Client: The target is UPF0248 protein Arcpr_0226 from Archaeoglobi, and the starting binder is a nanobody. What are the sequences, and how does the design sit?

Consultant: The two chains are these, with the nanobody numbered straight along its sequence rather than by an antibody scheme.

Target: MKIKEILDKFKWHPNYDISKVTVVYIDRPKGFSEIRGDEIEKAGYKFLYLKSGLMIPVHRVVEIRYDKEVVWRKGDVEKQV

Starting binder: QVQLVESGGGVVQPGRSLRLSCAASGSDLMVNSMGWYRQAPGKQRELVASINVFMERINYADSVKGRFTISRDNSKNTMYLQMNSLKPEDTAVYYCYARPIRPAYARPGDPNFYWGQGTQVTVSS

Computed backbone of the complex, before any changes:
């Protein structure tokens, strides 16, 4: 499932609260940053558009949580095969 | 998703195939994982196959890899377990399960793991 589709499901689903979503992404040369789902104005297929005006490339997203539960993680890159 | 119903169990000879179905109905919760467990007499319930829905990742128990295939048809809210090359050690009650993402209204103690009633699979000469 694409990240836009996951975020849109939490945004519009009556049983879920977008403010409980956490998105983790690669930020700057090293490190990760977190944003809450309610900081996102619009999720696109290539970019997340934040209410602040910041644009985050979707390919930099590594994890999505709902509350404390991981619902999506960039999986195959992190696995040892 | 409050109710899960399995079907497709039966008695078959070794080397034959069966296809189990699990139909889901009830509330419109988003499911994080779903799959099949089995329990043979005198043994603990064990995972057979699972789907992580959002990550689109499938896992199998080592004992069934290459013989069993889990799949789903979202248009029918139905999950399948195709069981090929059945062996006597596959004899068990097979249960489907679903684990939804806990909704915003969930209270402590609300169930977050749902089971079907089980369907018997017997592989016998």
């Amino acid at each position: 499932m694409k990240i836009k589709e996951i975020l849109d499901k939490f945004k519009w689903h009556p049983n879920y609260d977008i403010s409980k979503v956490t998105v983790v992404y690669i930020d700057r040369p090293k490190g990760f940053s977190e944003i809450r789902g309610d900081e996102i104005e619009k999720a696109g297929y290539k970019f997340l558009y934040l209410k602040s005006g910041l644009m985050i490339p979707v390919h930099r997203v590594v994890e999505i949580r709902y509350d404390k539960e991981v619902v999506w993680r960039k999986g195959d890159v992190e696995k040892q095969v | 998703q409050v109710q899960l119903v399995e079907s497709g169990g039966g008695v078959v000879q070794p080397g034959r195939s069966l296809r189990l179905s699990c139909a889901a109905s009830g509330s419109d919760l988003m499911v994080n994982s779903m799959g099949w467990y089995r329990q043979a007499p005198g043994k603990q319930r064990e995972l057979v196959a699972s789907i992580n829905v959002f990550m689109e990742r499938i896992n199998y128990a080592d004992s069934v890899k290459g013989r069993f295939t889990i799949s789903r048809d979202n248009s029918k809210n139905t999950m399948y377990l195709q069981m090929n090359s059945l062996k006597p050690e596959d004899t068990a009650v097979y249960y489907c399960y679903a684990r939804p993402i806990r909704p915003a209204y969930a209270r402590p103690g609300d169930p977050n793991f749902y089971w079907g009633q089980g369907t018997q699979v017997t592989v016998s000469s």

Nothing here is measured in a lab: structures come from a prediction model, and each effect is called from that model's own score for the interface.

In the modelled complex, all three binder loops touch the target. In CDR1, Met30 packs on target Lys9, Phe10, His13 and Tyr16, while Asn32 hydrogen-bonds to Glu69. In CDR2, Phe54 packs on Met1, Ile6, Phe10 and Val71, and Met55 on Trp72 and Arg73. In CDR3, Ile101 sits among Phe10, Tyr16, Tyr66 and Val71, Arg99 forms a salt bridge with Glu69, and Pro103, Ala104 and Tyr105 lie along Asn15 and Tyr16.

Client: What does N32R/P103V do?

Consultant: Asn32 in CDR1 hydrogen-bonds to target Glu69, and Pro103 in CDR3 packs on Asn15 and Tyr16. The pair is predicted to weaken binding greatly, so the start remains the running best. The model no longer places the binder with confidence, leaving no new contacts to read. An arginine's charge should suit Glu69, so charge doesn't explain the loss, and the two swaps can't be separated.

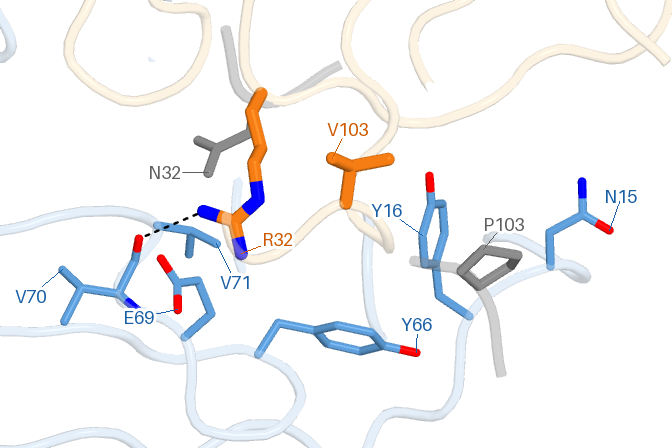
N32R and P103V near target Asn15, Tyr16, Tyr66, Glu69, Val70 and Val71, with old side chains gray, new ones orange and target residues blue. These views use one predicted model apiece and draw its polar contacts as dashes; only those that persist from model to model count as bonds in the text.

Client: And I101Y alone?

Consultant: Ile101, in CDR3, packs on target Phe10, Tyr16, Tyr66 and Val71, and its backbone hydrogen-bonds to Tyr16. Binding is predicted to weaken sharply with this swap, and the start stands. No trustworthy placement comes back. Tyrosine is larger and more polar than isoleucine, so it probably fits poorly among these mostly greasy neighbours.

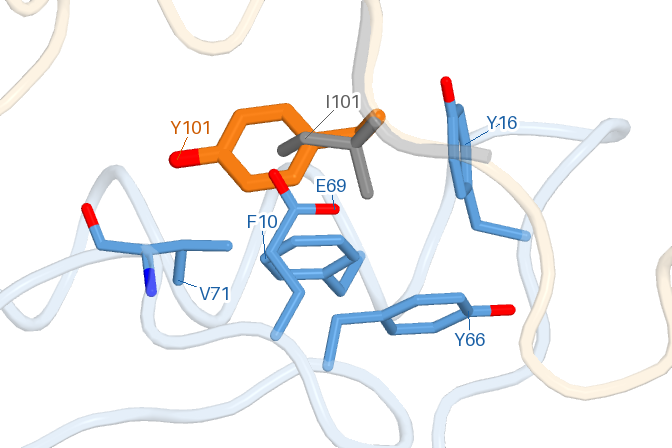
I101Y laid onto the earlier design's pose, with target Phe10, Tyr16, Tyr66, Glu69 and Val71.

Client: Suppose I101Y comes with a CDR2 swap, as M55R/I101Y?

Consultant: Met55 packs on target Trp72 and Arg73; Ile101 has the contacts just described. This variant, too, is predicted to weaken binding by a wide margin and is set aside. Again the pose is too uncertain to interpret. I101Y is damaging by itself, so M55R can't be judged, though putting arginine near target Arg73 brings like charges together.

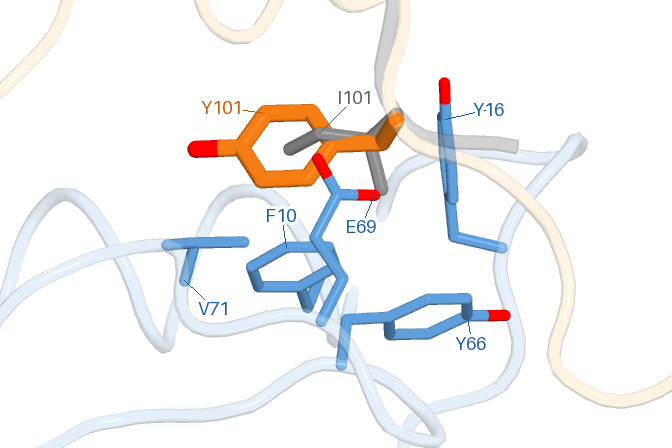
I101Y from the M55R/I101Y variant, laid onto the earlier design's pose, with target Phe10, Tyr16, Tyr66, Glu69 and Val71.

Client: How about two leucines, M30L/F54L?

Consultant: Met30 packs on target Lys9, Phe10, His13 and Tyr16. Phe54 packs on Met1, Ile6, Phe10 and Val71, and its backbone pairs with that of Met1. Binding is predicted to stay about level, so neither swap is carried forward. Both leucines keep the packing, though the backbone bond at 54 disappears. Leucine is also greasy, which probably explains the small net effect.

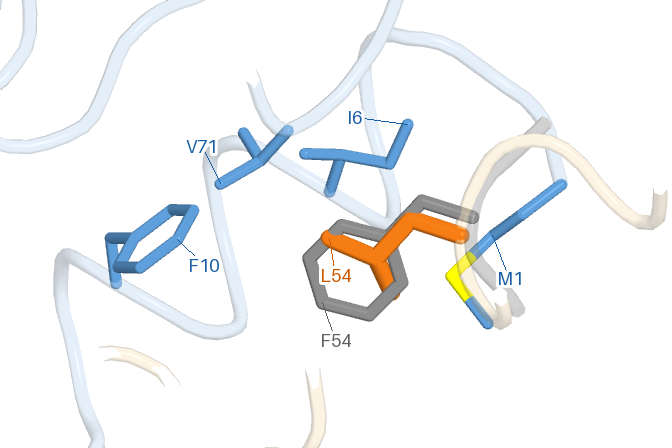
F54L beside target Met1, Ile6, Phe10 and Val71.

Client: What if Leu29 is trimmed, with L29A?

Consultant: Leu29, in CDR1, packs on target Asn15. The swap is predicted to strengthen binding, and L29A joins the running best. Ala29 makes only slight contact with Tyr16. Elsewhere, the Asn32 side chain leaves Glu69 for the backbone of Val71, and Arg57 gains a hydrogen bond to the backbone of Arg73. Since Asn15 is polar, giving up a greasy contact there probably costs little.

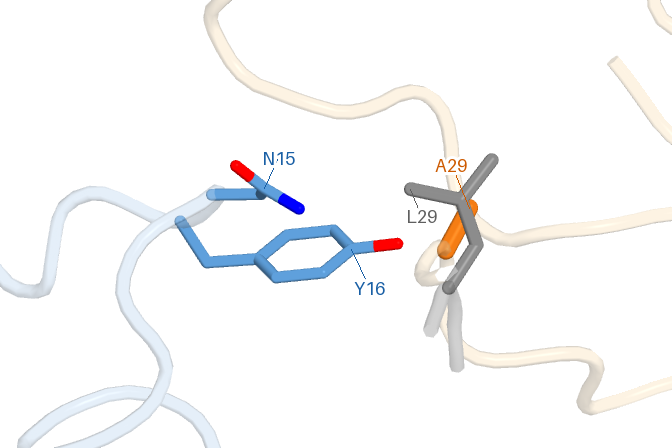
L29A near target Asn15 and Tyr16.

Client: On that background, what does F54M/R102A do?

Consultant: Phe54 now also reaches target Lys9 and Trp72, besides Met1, Ile6, Phe10 and Val71. Arg102, in CDR3, lies at the edge of Tyr16, Tyr66 and Glu69. Together the swaps are predicted to weaken binding severely, so they are dropped. Met54 keeps the backbone bond to Met1 but packs only on Ile6, Phe10 and Val71; Ala102 stays near the same residues as before. Asn32 loses its bond to the Val71 backbone. The pair alone doesn't show which swap is responsible.

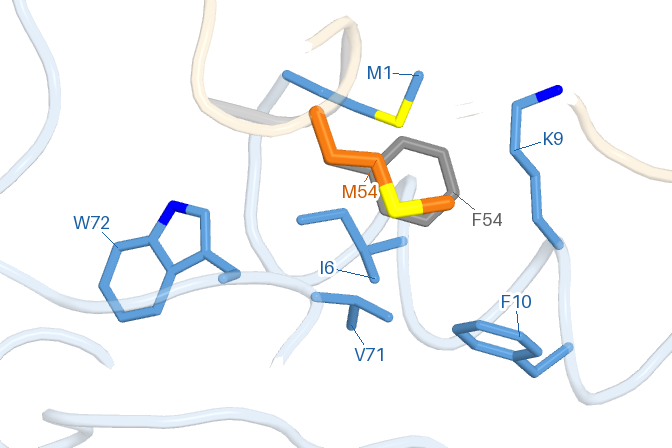
F54M from the F54M/R102A variant, with target Met1, Ile6, Lys9, Phe10, Val71 and Trp72.

Client: Then what happens with F54M by itself?

Consultant: The starting contacts at Phe54 are the same broad set. Even alone, F54M is predicted to weaken binding greatly, and the running best keeps Phe54. Met54 still packs on target Met1, Ile6, Phe10 and Val71, but loses Lys9, Trp72 and the backbone bond. The likely cost is the flat aromatic ring, at least on this background. Whether R102A adds harm remains open.

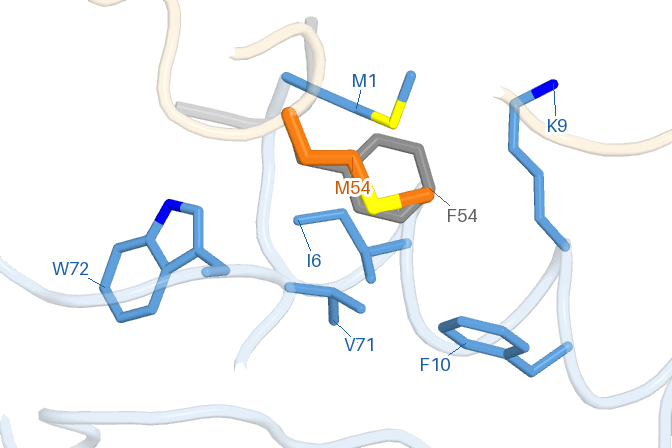
F54M as a single swap, with target Met1, Ile6, Lys9, Phe10, Val71 and Trp72.

Client: Could a larger side chain help at 104, with A104L?

Consultant: Ala104, in CDR3, offers a backbone-to-backbone hydrogen bond with target Asn15. The prediction is essentially unchanged binding, and Ala104 stays. Leu104 keeps that bond and adds packing on Asn15, Tyr16, Asp17 and Lys20. Meanwhile Asp28 loses its hydrogen bond to Asn15, and Asn32 trades the Val71 backbone for Glu69. Much of the new surface is polar, so the extra grease probably earns little.

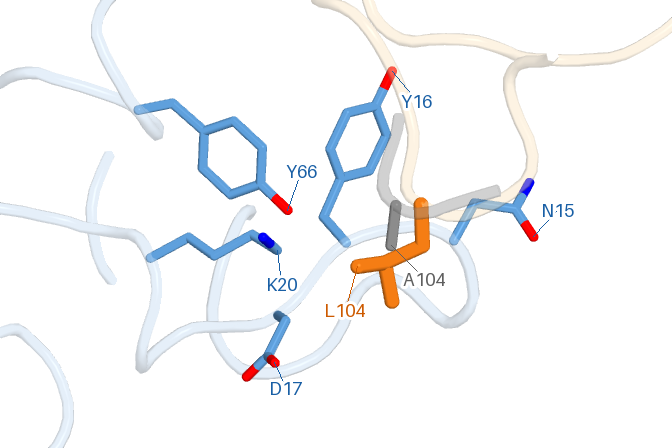
A104L with target Asn15, Tyr16, Asp17, Lys20 and Tyr66.

Client: And next door, Y105L?

Consultant: Tyr105 packs on target Asn15. Replacing it is predicted to make little difference to binding, so the running best is unchanged. Leu105 only brushes Asn15, and Asp28 loses its hydrogen bond there, while Ala104 picks up packing on Tyr16. Tyr105 seems to contribute little.

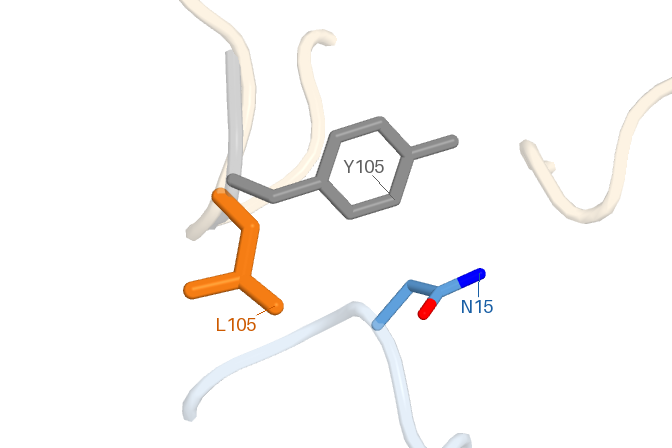
Y105L beside target Asn15.

Client: What about D28F/I101T?

Consultant: Asp28, in CDR1, has a backbone hydrogen bond to target His13 and a side-chain one to Asn15. Ile101 fills its usual place among Phe10, Tyr16, Tyr66 and Val71. The variant is predicted to weaken binding dramatically and goes no further. With no dependable pose, the contacts can't assign blame. Phenylalanine can't replace aspartate's side-chain hydrogen bond, and threonine is more polar than isoleucine; either could matter.

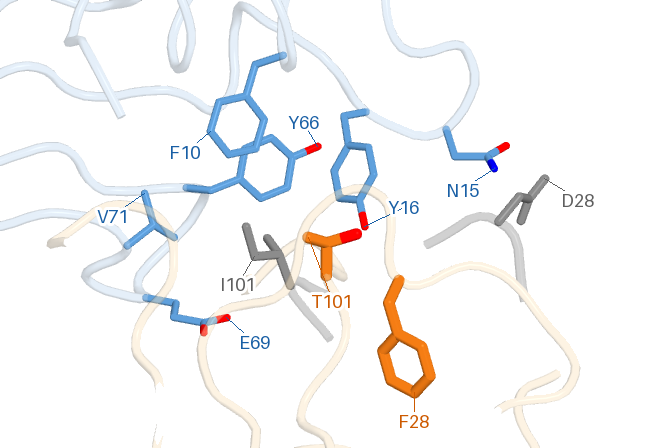
D28F and I101T laid onto the earlier design's pose, with target Phe10, Asn15, Tyr16, Tyr66, Glu69 and Val71.

Client: D28L/F54H?

Consultant: The same Asp28 bonds are at stake, along with Phe54's packing on target Met1, Ile6, Lys9, Phe10, Val71 and Trp72. A steep loss of binding is predicted, and both original residues stay. The placement is again unreliable. Histidine is aromatic but more polar than phenylalanine, a plausible handicap on this largely greasy patch, though D28L may share the blame.

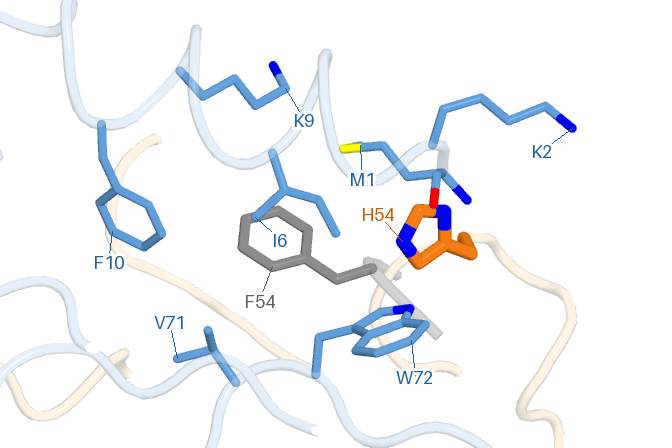
F54H from the D28L/F54H variant, laid onto the earlier design's pose, with target Met1, Lys2, Ile6, Lys9, Phe10, Val71 and Trp72.

Client: And V53L/F54L?

Consultant: Val53, in CDR2, just grazes target Met1, while Phe54 has the broad contacts already described. This pair is predicted to weaken binding heavily, so it is not kept. No confident arrangement emerges. F54L is tolerated beside M30L in the starting design, so either V53L or the changed background could be making the difference.

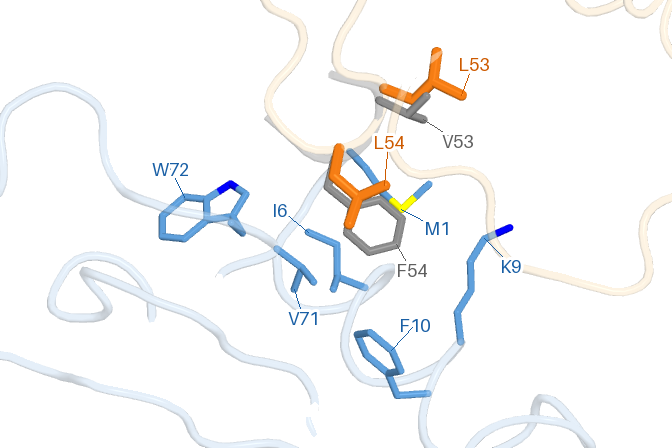
V53L and F54L near target Met1, Ile6, Lys9, Phe10, Val71 and Trp72.

Client: What does M34V/P100Y do?

Consultant: Met34, in CDR1, has no steady target contact, and Pro100, in CDR3, only skims Glu69. The pair is predicted to strengthen binding, and both swaps enter the running best. Val34 still lacks a target contact, and Tyr100 still skims Glu69. Asn32 returns from the Val71 backbone to Glu69, and Ala104 packs on Tyr16. These small shifts don't explain the gain or show which swap brings it.

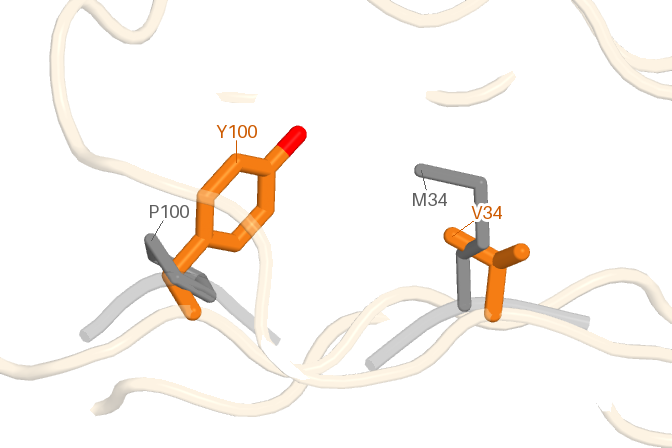
P100Y and M34V, with no target residue close enough to be drawn.

Client: S33H/Y105K?

Consultant: Ser33, in CDR1, has no steady target contact; Tyr105 packs on target Asn15. Binding is predicted to hold roughly steady, and the running best stays as it is. His33 remains without a contact and Lys105 loses Asn15, while Met55 packs on Arg73 and the Ala104 backbone bonds to Lys20. That again suggests Tyr105 matters little.

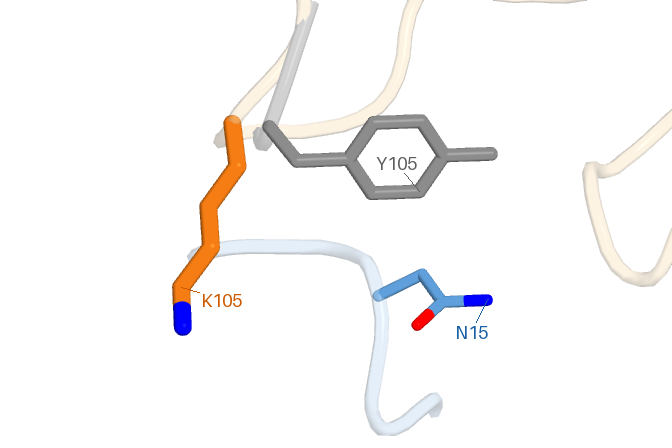
Y105K beside target Asn15.

Client: Does A104L behave the same way on this newer background?

Consultant: Here Ala104 has its backbone bond with target Asn15 and also packs on Tyr16. This time A104L is predicted to weaken binding strongly, and it is rejected. The binder settles in a different pose, where Leu104 packs on Val24, Glu63 and Arg73 and its backbone bonds to Glu63. Leucine's extra bulk may favour that other arrangement, but the contacts don't say why the background matters.

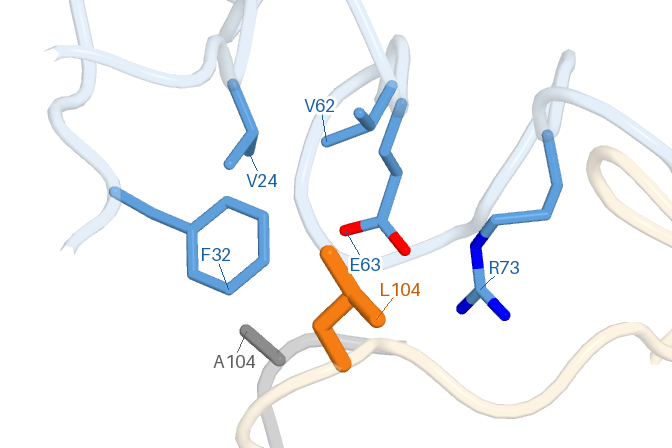
A104L with the old binder laid onto the new pose, and target Val24, Phe32, Val62, Glu63 and Arg73.

Client: What about R102K/F113E?

Consultant: Arg102 lies at the edge of target Tyr16, Tyr66 and Glu69, and Phe113, late in CDR3, has no steady target contact. The variant is predicted to strengthen binding, and both swaps are carried forward. Lys102 still skims Tyr16 and Tyr66, and Glu113 remains without a contact. Asn32 gains a side-chain bond to the Val70 backbone and packs on Val71, while Asp28 loses a backbone bond to Asn15. Lysine keeps the positive charge at 102, but the contacts don't settle which swap helps.

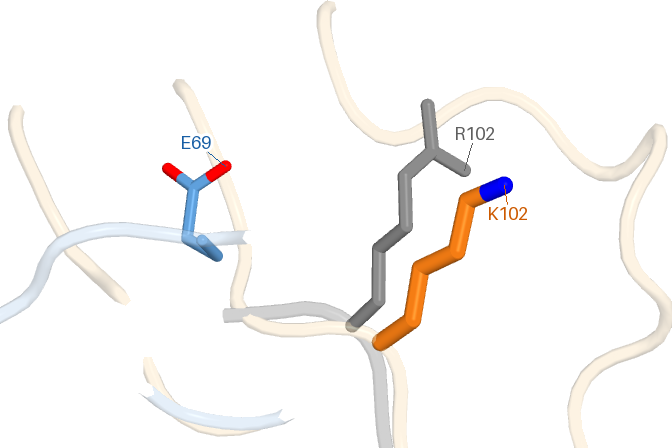
R102K near target Glu69.

Client: Which design is best overall, and how does it compare with the start?

Consultant: It is this last variant, carrying L29A, M34V, P100Y, R102K and F113E.

Best design: QVQLVESGGGVVQPGRSLRLSCAASGSDAMVNSVGWYRQAPGKQRELVASINVFMERINYADSVKGRFTISRDNSKNTMYLQMNSLKPEDTAVYYCYARYIKPAYARPGDPNEYWGQGTQVTVSS

It is predicted to bind far more strongly than the start, with a confidently modelled interface. The Phe54, Ile101 and Arg99 contacts persist, and Leu47 now packs on target Gln80 and Tyr97 on Val81.

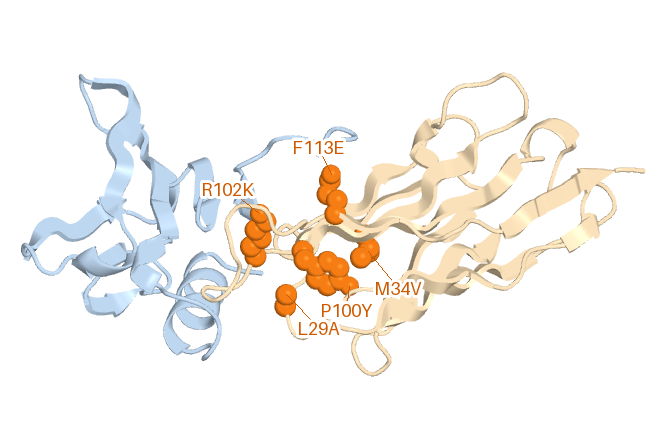
The whole final complex, with the target pale blue, the binder pale orange and the side chains that differ from the start shown as orange spheres.

Client: So what does this target want from a binder?

Consultant: The predictions favor a greasy core with polar contacts around it. At 101, keep isoleucine among target Phe10, Tyr16, Tyr66 and Val71: tyrosine fails alone, and threonine fails alongside D28F. At 54, phenylalanine is the safest choice over Met1, Ile6, Phe10 and Val71. Methionine fails alone once L29A is in place; histidine and leucine fail there only in pairs, and leucine is tolerated with M30L in the start.

Around that core, Asn32 can bond to Glu69 or to nearby backbone, and Asp28 to Asn15. Keeping both is prudent, though their replacements are tested only in pairs. Arg99's salt bridge with Glu69 suits the opposite charges, but no variant tests it.

Near Asn15 and Tyr16, small side chains look best: alanine improves on leucine at 29, and alanine is safer at 104, where leucine ranges from neutral to strongly harmful. Position 105 is forgiving. The gains from M34V/P100Y and R102K/F113E are best kept as pairs, since neither has been split. Above all, avoid bulk or added polarity at 101, and don't assume a swap tolerated on one background will be tolerated on the next.